# Editing a minibinder against a Micrococcales NUDIX hydrolase

Our target is a NUDIX hydrolase from Micrococcales, possibly one domain of a larger protein. Enzymes of this family typically cleave nucleoside diphosphate derivatives. The site we are looking at combines strands, loops and a short helical segment.

Target sequence: MTREESPAQTLETWSPQHAVDRALWSEYVSFAQNADHAFRELSVEQHLTSSAFVFDAELENILLCFHGKGRFWVQFGGHIETSDASLAAAAQREGLEESGLTELTPLLSTPVDLDRHSLSQSFGTCRVHWDVGYAFTADRAASLQVSDESESVAWWPLGGLPEGCVQGLAERIDRVVDTVRKHRSDHVEGRSH

The starting binder is a helical protein of 63 residues: MIFYKRLEGLSKEDLIKEAVKLYKENPSQRAELMDELREVAKEEGMNYMEIFMGLEARYEEEQ

Predicted complex (target, then binder):
């Protein structure tokens, strides 16, 4: 049975690995105390979002999607839905929906990064997405499904990301990969205690 | 480069306004427009995501 976990519970019990995430962490914990902030429909100007960083098992390649209208490569992600049991569940759902994959395996049960950004102010309003990242693996040989006209989904080597990535993506991916690798190293002997 | 000369050198607000105009006027070349808009943003130190979201919001309002 999948246990429902609030965004506040998730964030309060998480210890971010990088200074950039630690700098944001207390604000995220405070922001998440209002359950309405998880949902765009209840908190239009500011709300949480969830992202999925999908790697092959060897952590040598990342799966990205091409946003047809915006013309950039980006990780999977989107808004939290009321049916999502957790931020991690939302990230997994978005990853499956946007890639056509049938399986995604969590690399960690916890977030791997935070990325807060203000969307441009149009018509006198400011919108802020409080994004929370999660990492998964997928079978590199598995079939991908994308519409010809709107999105492309493709594997890219971590050392050779495509031109036209969304601003900041390469740096974000580097930190996520570092977090995942440190987590694996720290937990190789975790059962011995 | 189809649109680049019309886009370069504008303020962020004017860039979004011009891009919306070109987007409406050139429905068959929207991919080229957005590619060039991204390049202008990169070369002029602007946040392309902010420009793209501004374009989308303004375009939807004007429909």

Three stretches of the target form the site: H67 to F72, H117 to H129, and the loop from G164 to Q167. The binder begins with helix 2 against the target's R71 and helix 3 reaching across all three stretches.

Every structure and every effect on binding here is a computational judgment from a model's scoring of the interface, with nothing measured. Each candidate is built on the working design, the best so far, and compared with it. Edits always refer to binder residues.

## R38D/M46S/Y48E

The binder's R38, in helix 2, hydrogen-bonds to the backbone of target R71. M46, in a loop, grazes target Q167, and Y48, in helix 3, hydrogen-bonds to the target's G70 backbone while resting against G70 and F72.

This candidate underperforms in silico, and the model cannot place it reliably. Losing both backbone hydrogen bonds may be responsible, though we cannot separate the three edits.

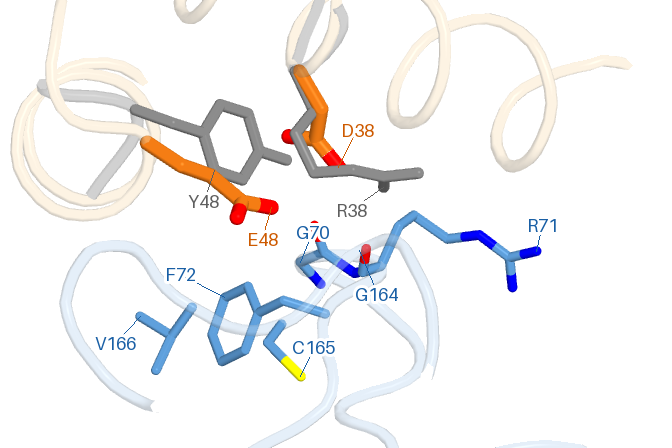
Y48E and R38D, overlaid on the earlier pose near target G70, R71 and F72, with old side chains gray, new ones orange and target residues blue. Here and below, any dashes link polar atoms that lie close in one sampled model; the text counts only contacts that most of the models share.

## M34Q/E50Y

M34, in helix 2, lies against target R71, and E50, in helix 3, against target L119 and S120.

The pair is inferior by the score, with no dependable binding position. Glutamine may cover the arginine's hydrocarbon stem less well, or tyrosine may fit poorly beside the target's L119.

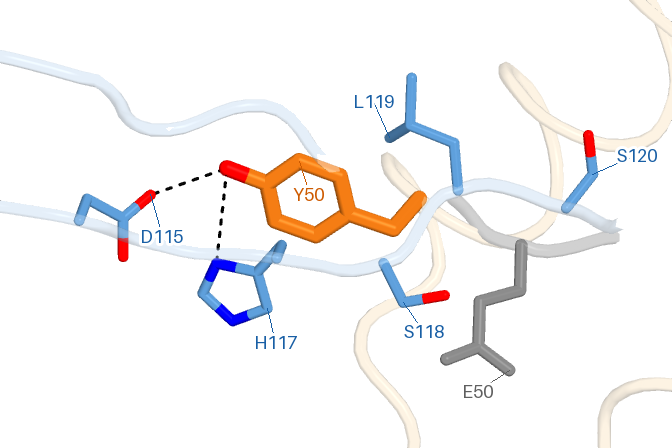
E50Y beside target H117, S118, L119 and S120.

## M49F/E61D

Both positions are in helix 3. M49 touches target F72 and V166, and E61 touches target F123.

The score is about level, so the working design stays. The binder's F49 keeps the old partners and adds target H117, while D61 trades F123 for a hydrogen bond to target T125 and a salt bridge with R127. Notice that extra contacts need not raise predicted affinity.

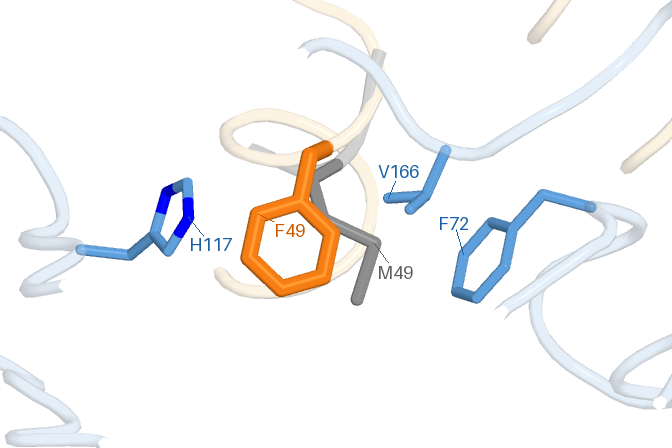
M49F among target F72, H117 and V166.

## E50V/F52L

E50 sits against target L119 and S120. Nearby in helix 3, F52 lies across target H67, K69, G70 and F72.

These edits are expected to reduce affinity, and no clear pose emerges. A flat ring probably covers that glycine-containing surface better than leucine can, but losing the glutamate could matter too.

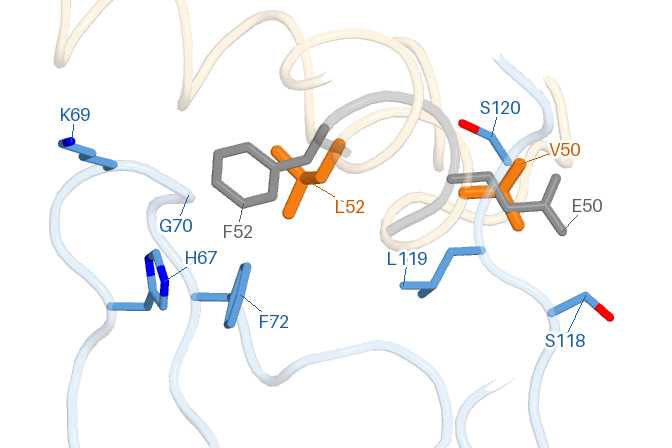
F52L and E50V, overlaid on the earlier pose, with target H67, K69, G70, F72 and L119.

## E13L/A31N

E13, in helix 1, makes no consistent contact with the target. A31, in helix 2, touches target R71.

This candidate outperforms the start in silico and becomes the working design. The binder's L13 remains out of steady contact, and N31 touches the same arginine as the alanine did, so the contacts do not explain the gain.

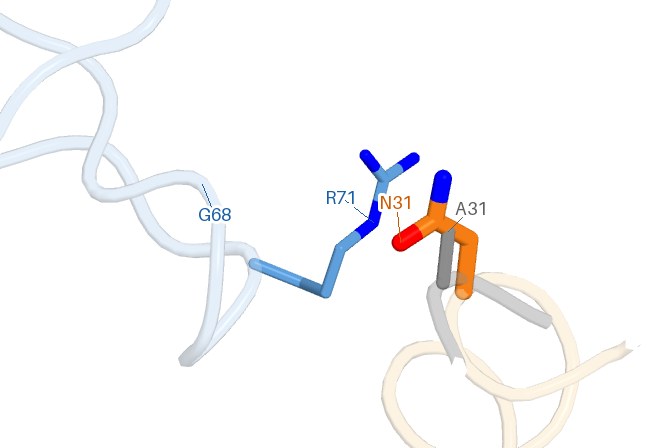
A31N next to target G68 and R71.

## K42E/Y48K

K42, in helix 2, has no regular partner on the target. Y48 rests on target G70 and hydrogen-bonds to its backbone.

The result is far inferior by the score, and the model finds no convincing placement. In this setting, the flexible lysine apparently fails to replace the anchoring that tyrosine supplies, although the charge reversal at 42 may contribute.

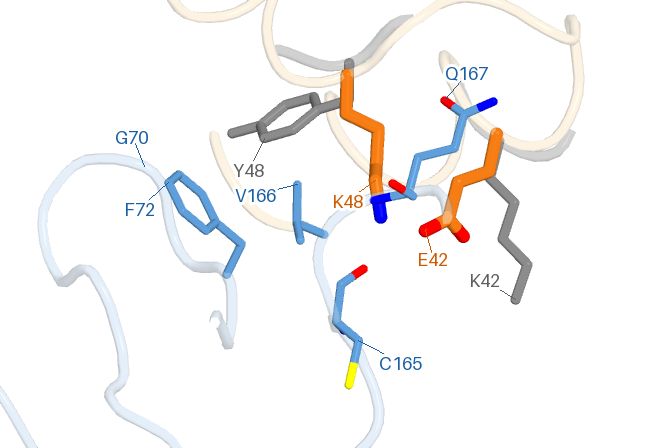
Y48K and K42E, overlaid on the earlier pose, near target G70, F72 and C165 to Q167.

## E18M/Q29N/M49Y

E18, in helix 1, and Q29, in a loop, make no lasting target contacts. M49 lies against target F72 and V166.

The candidate underperforms in silico. The binder's Y49 keeps both partners and adds target H117, while M18 and N29 stay off the interface. Elsewhere, binder N31 gains a hydrogen bond to target E151, and binder A57 meets target R127. None of this accounts for the decline.

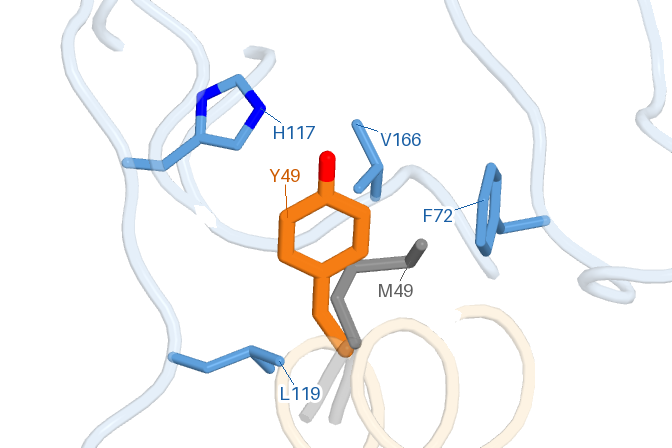
M49Y with target F72, H117, L119 and V166.

## Y48K/M49Y

Here two neighbors in helix 3 change together: Y48, hydrogen-bonded to the target's G70 backbone, and M49, against target F72 and V166.

Affinity is expected to fall sharply, and the pose is uncertain. Both large losses so far share Y48K, which suggests that lysine fits poorly with the rest of this interface as it stands.

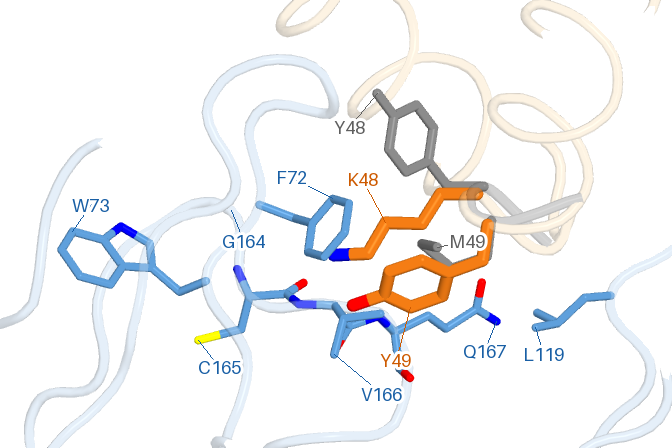
M49Y and Y48K, overlaid on the earlier pose, around target F72, L119 and G164 to Q167.

## R38N/M49Y

In the working design, R38 hydrogen-bonds to the target's R71 backbone and touches G164. M49 still meets target F72 and V166.

By the score this pair is inferior, with no trustworthy placement. The shorter asparagine may not reproduce the arginine's contacts in this arrangement, but M49Y could also bear the cost.

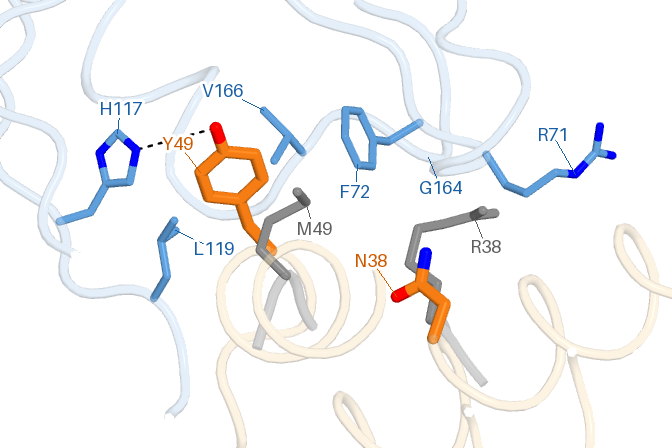
M49Y and R38N near target R71, F72, H117, G164 and V166.

## F52Y/G54Y

F52 covers target H67, K69, G70 and F72. G54, also in helix 3, only brushes target S120 and S122.

The two tyrosines are expected to reduce affinity. The binder's Y52 loses target H67, while Y54 reaches target S122 and F123. Binder N31 gains a hydrogen bond to target E151, but binder R38 now presses against target R71, bringing positive charges together. That repulsion, or a poorer fit at 52, may outweigh the gains.

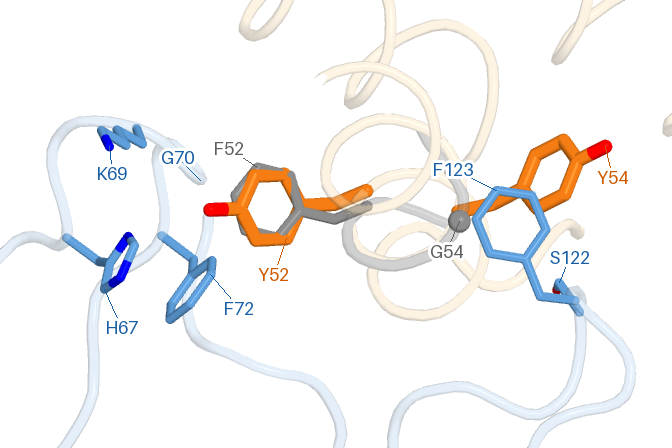
F52Y and G54Y facing target H67, K69, G70, F72, S122 and F123.

## R38N/K42E/Y48K

R38 bonds to the target's R71 backbone and touches G164, K42 has no steady partner, and Y48 bonds to the target's G70 backbone.

This candidate outperforms the working design in silico by a wide margin, and we carry all three edits forward.

The binder shifts on the target. Its N38 hydrogen-bonds to the backbones of target G70 and R71, and its E42 skims target G164 and Q167. Its K48 turns to that same loop, hydrogen-bonding to the C165 backbone and using its own backbone to bond to Q167. Binder N31 adds a backbone hydrogen bond to target R71, and helix 1 joins in, with K12 and L13 against target F123.

Recall that K42E/Y48K fared very badly on the same working design. R38N is the only difference, yet it did not help alongside M49Y. The edits seem to depend on one another: asparagine may take over the tyrosine's hold on target G70, and removing arginine may make room for the lysine's positive charge.

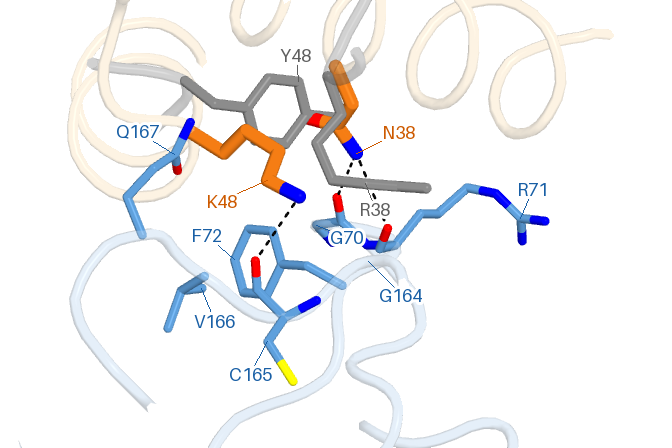
Y48K and R38N between target G70 to F72 and G164 to Q167.

## K12R/N47D/F52H

K12 now rests on target F123. N47, in a loop, lightly contacts target H117 and Q167, and F52 retains its patch on target H67, K69, G70 and F72.

A large reduction in affinity is expected. The binder's D47 gains hydrogen bonds to target H117 and Q167, but R12 nearly loses target F123 and H52 loses target H67. The new polar bonds probably cannot repay the lost packing.

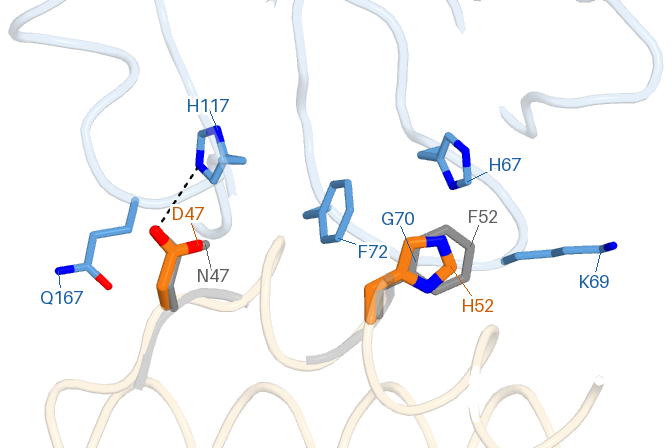
F52H and N47D with target H67, K69, G70, F72, H117 and Q167.

## K48Y/E61A

K48 holds the target's loop at C165 and Q167. E61 touches target T125 and forms a salt bridge with R127.

The candidate underperforms badly in silico. The restored Y48 returns to target G70 and F72, and A61 makes no steady contact. Binder N38 loses its bond to target G70, while binder N31 and D35 each lose a contact with target R71. Tyrosine and asparagine may be competing for the same backbone, and the missing salt bridge could add to the loss.

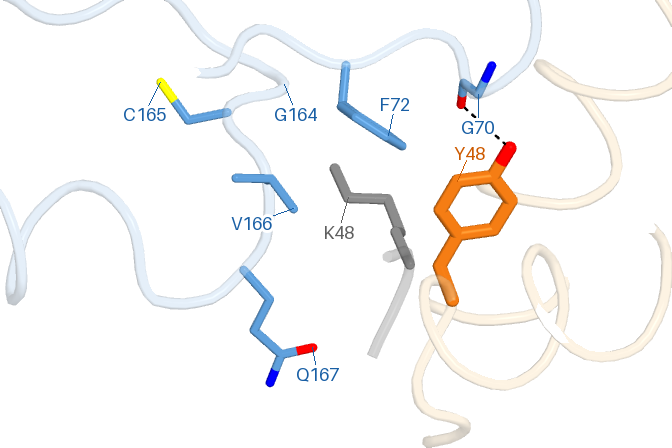
K48Y beside target G70, F72 and G164 to Q167.

## E50Q/G54A

In the shifted pose, E50 just grazes target H117, S118 and L119, and G54 grazes target L119.

This pair is far inferior by the score, and the model cannot settle on a pose. Such light contacts do not explain so large an effect. The charge at 50 may matter, or position 54 may have little room to spare.

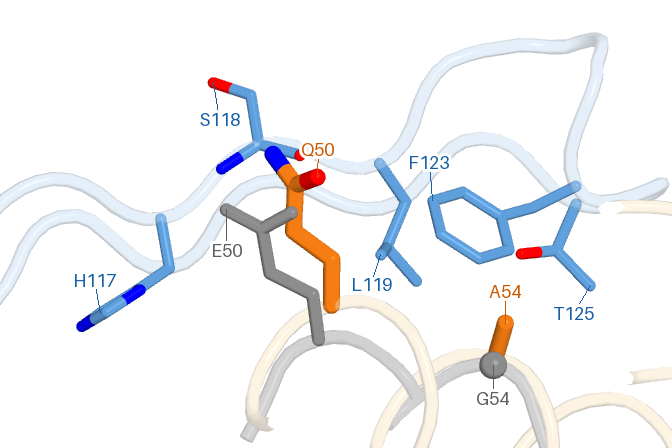
E50Q and G54A, overlaid on the earlier pose, near target H117, S118, L119 and F123.

## M49Y/I51V

M49 now touches target F72, H117 and V166. I51, also in helix 3, lies against target F123.

These edits are expected to enhance affinity, and both enter the working design. The binder's Y49 gives up target F72 and V166, keeps H117 and hydrogen-bonds to H129, while V51 stays on target F123. Binder L13 exchanges F123 for a backbone-to-backbone hydrogen bond with target S122, which binder K12 now touches too.

M49Y appeared in three losing candidates before the shift. The new pose may put its hydroxyl within reach of a partner, or the smaller valine may let helix 1 settle; we cannot credit either edit alone.

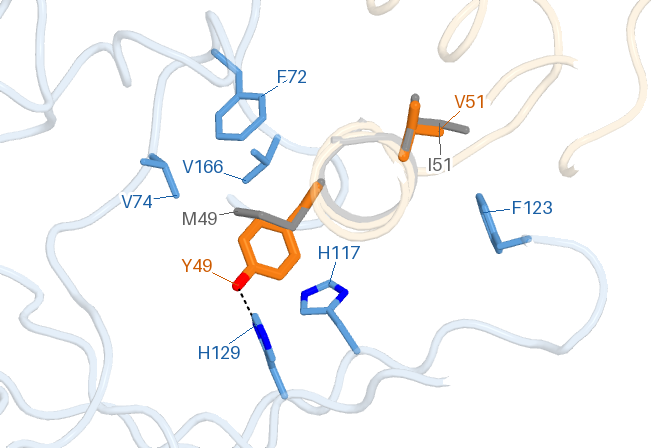
M49Y and I51V with target F72, H117, F123, H129 and V166.

## I16Y/F52Y

I16, in helix 1, touches target F123, and F52 spans target H67, K69, G70 and F72.

In silico, this candidate underperforms by a large margin. The binder's Y52 keeps all those partners, Y16 reaches target S122 as well as F123, and binder R58 gains packing and a backbone hydrogen bond at F123. However, binder K12 and L13 lose their hold on target S122 and F123. The bulkier residue at 16 may displace helix 1, though the hydroxyl at 52 could also cost something.

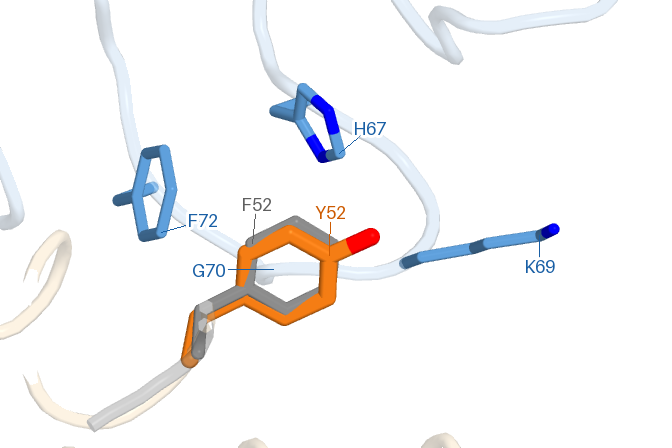
F52Y against target H67, K69, G70 and F72.

## The resulting design

The best design overall carries E13L/A31N/R38N/K42E/Y48K/M49Y/I51V. It is far superior to the start by the score, and its interface is predicted with confidence.

Final sequence: MIFYKRLEGLSKLDLIKEAVKLYKENPSQRNELMDELNEVAEEEGMNKYEVFMGLEARYEEEQ

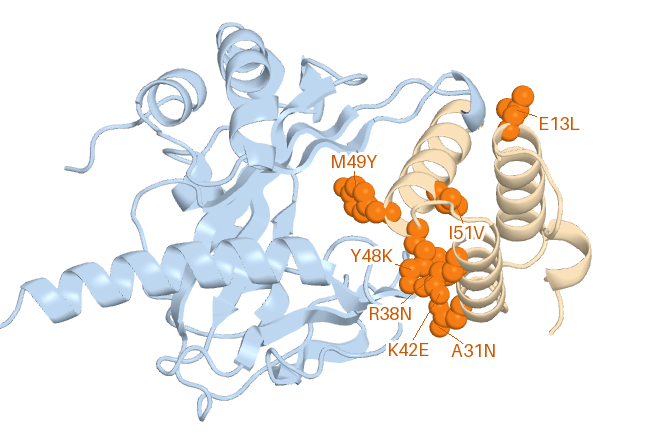
The whole final complex, with the target pale blue, the binder pale orange and side chains that differ from the start as orange spheres.

## What this target wants from a binder

The predictions favor polar side chains that reach the target's exposed backbone. A short amide at binder position 38 bonds to target G70 and R71, and a lysine at 48 bonds to target G164 and C165. These succeed together, in the company of E42. Binder N31, M34 and D35 surround target R71, with the aspartate supplying a salt bridge.

Along helix 3, the predictions favor phenylalanine at 52, over the target's H67 to F72 patch, and tyrosine at 49, reaching target H117 and H129 in the shifted pose. They also favor keeping acids at 50, beside target H117, and at 61, opposite target R127. Binder M53 and A57 add packing near that arginine. Around target S122 and F123, binder K12, I16 and V51 provide aliphatic contact, and L13 provides a backbone bond.

The predictions argue against lysine at 48 while arginine remains at 38, and against tyrosine at 48 once asparagine is there. Every candidate that replaces F52, E50 or G54 scores lower, as do those enlarging K12 or I16, although each includes other edits. Above all, they favor side chains that suit the same pose over simply adding contacts.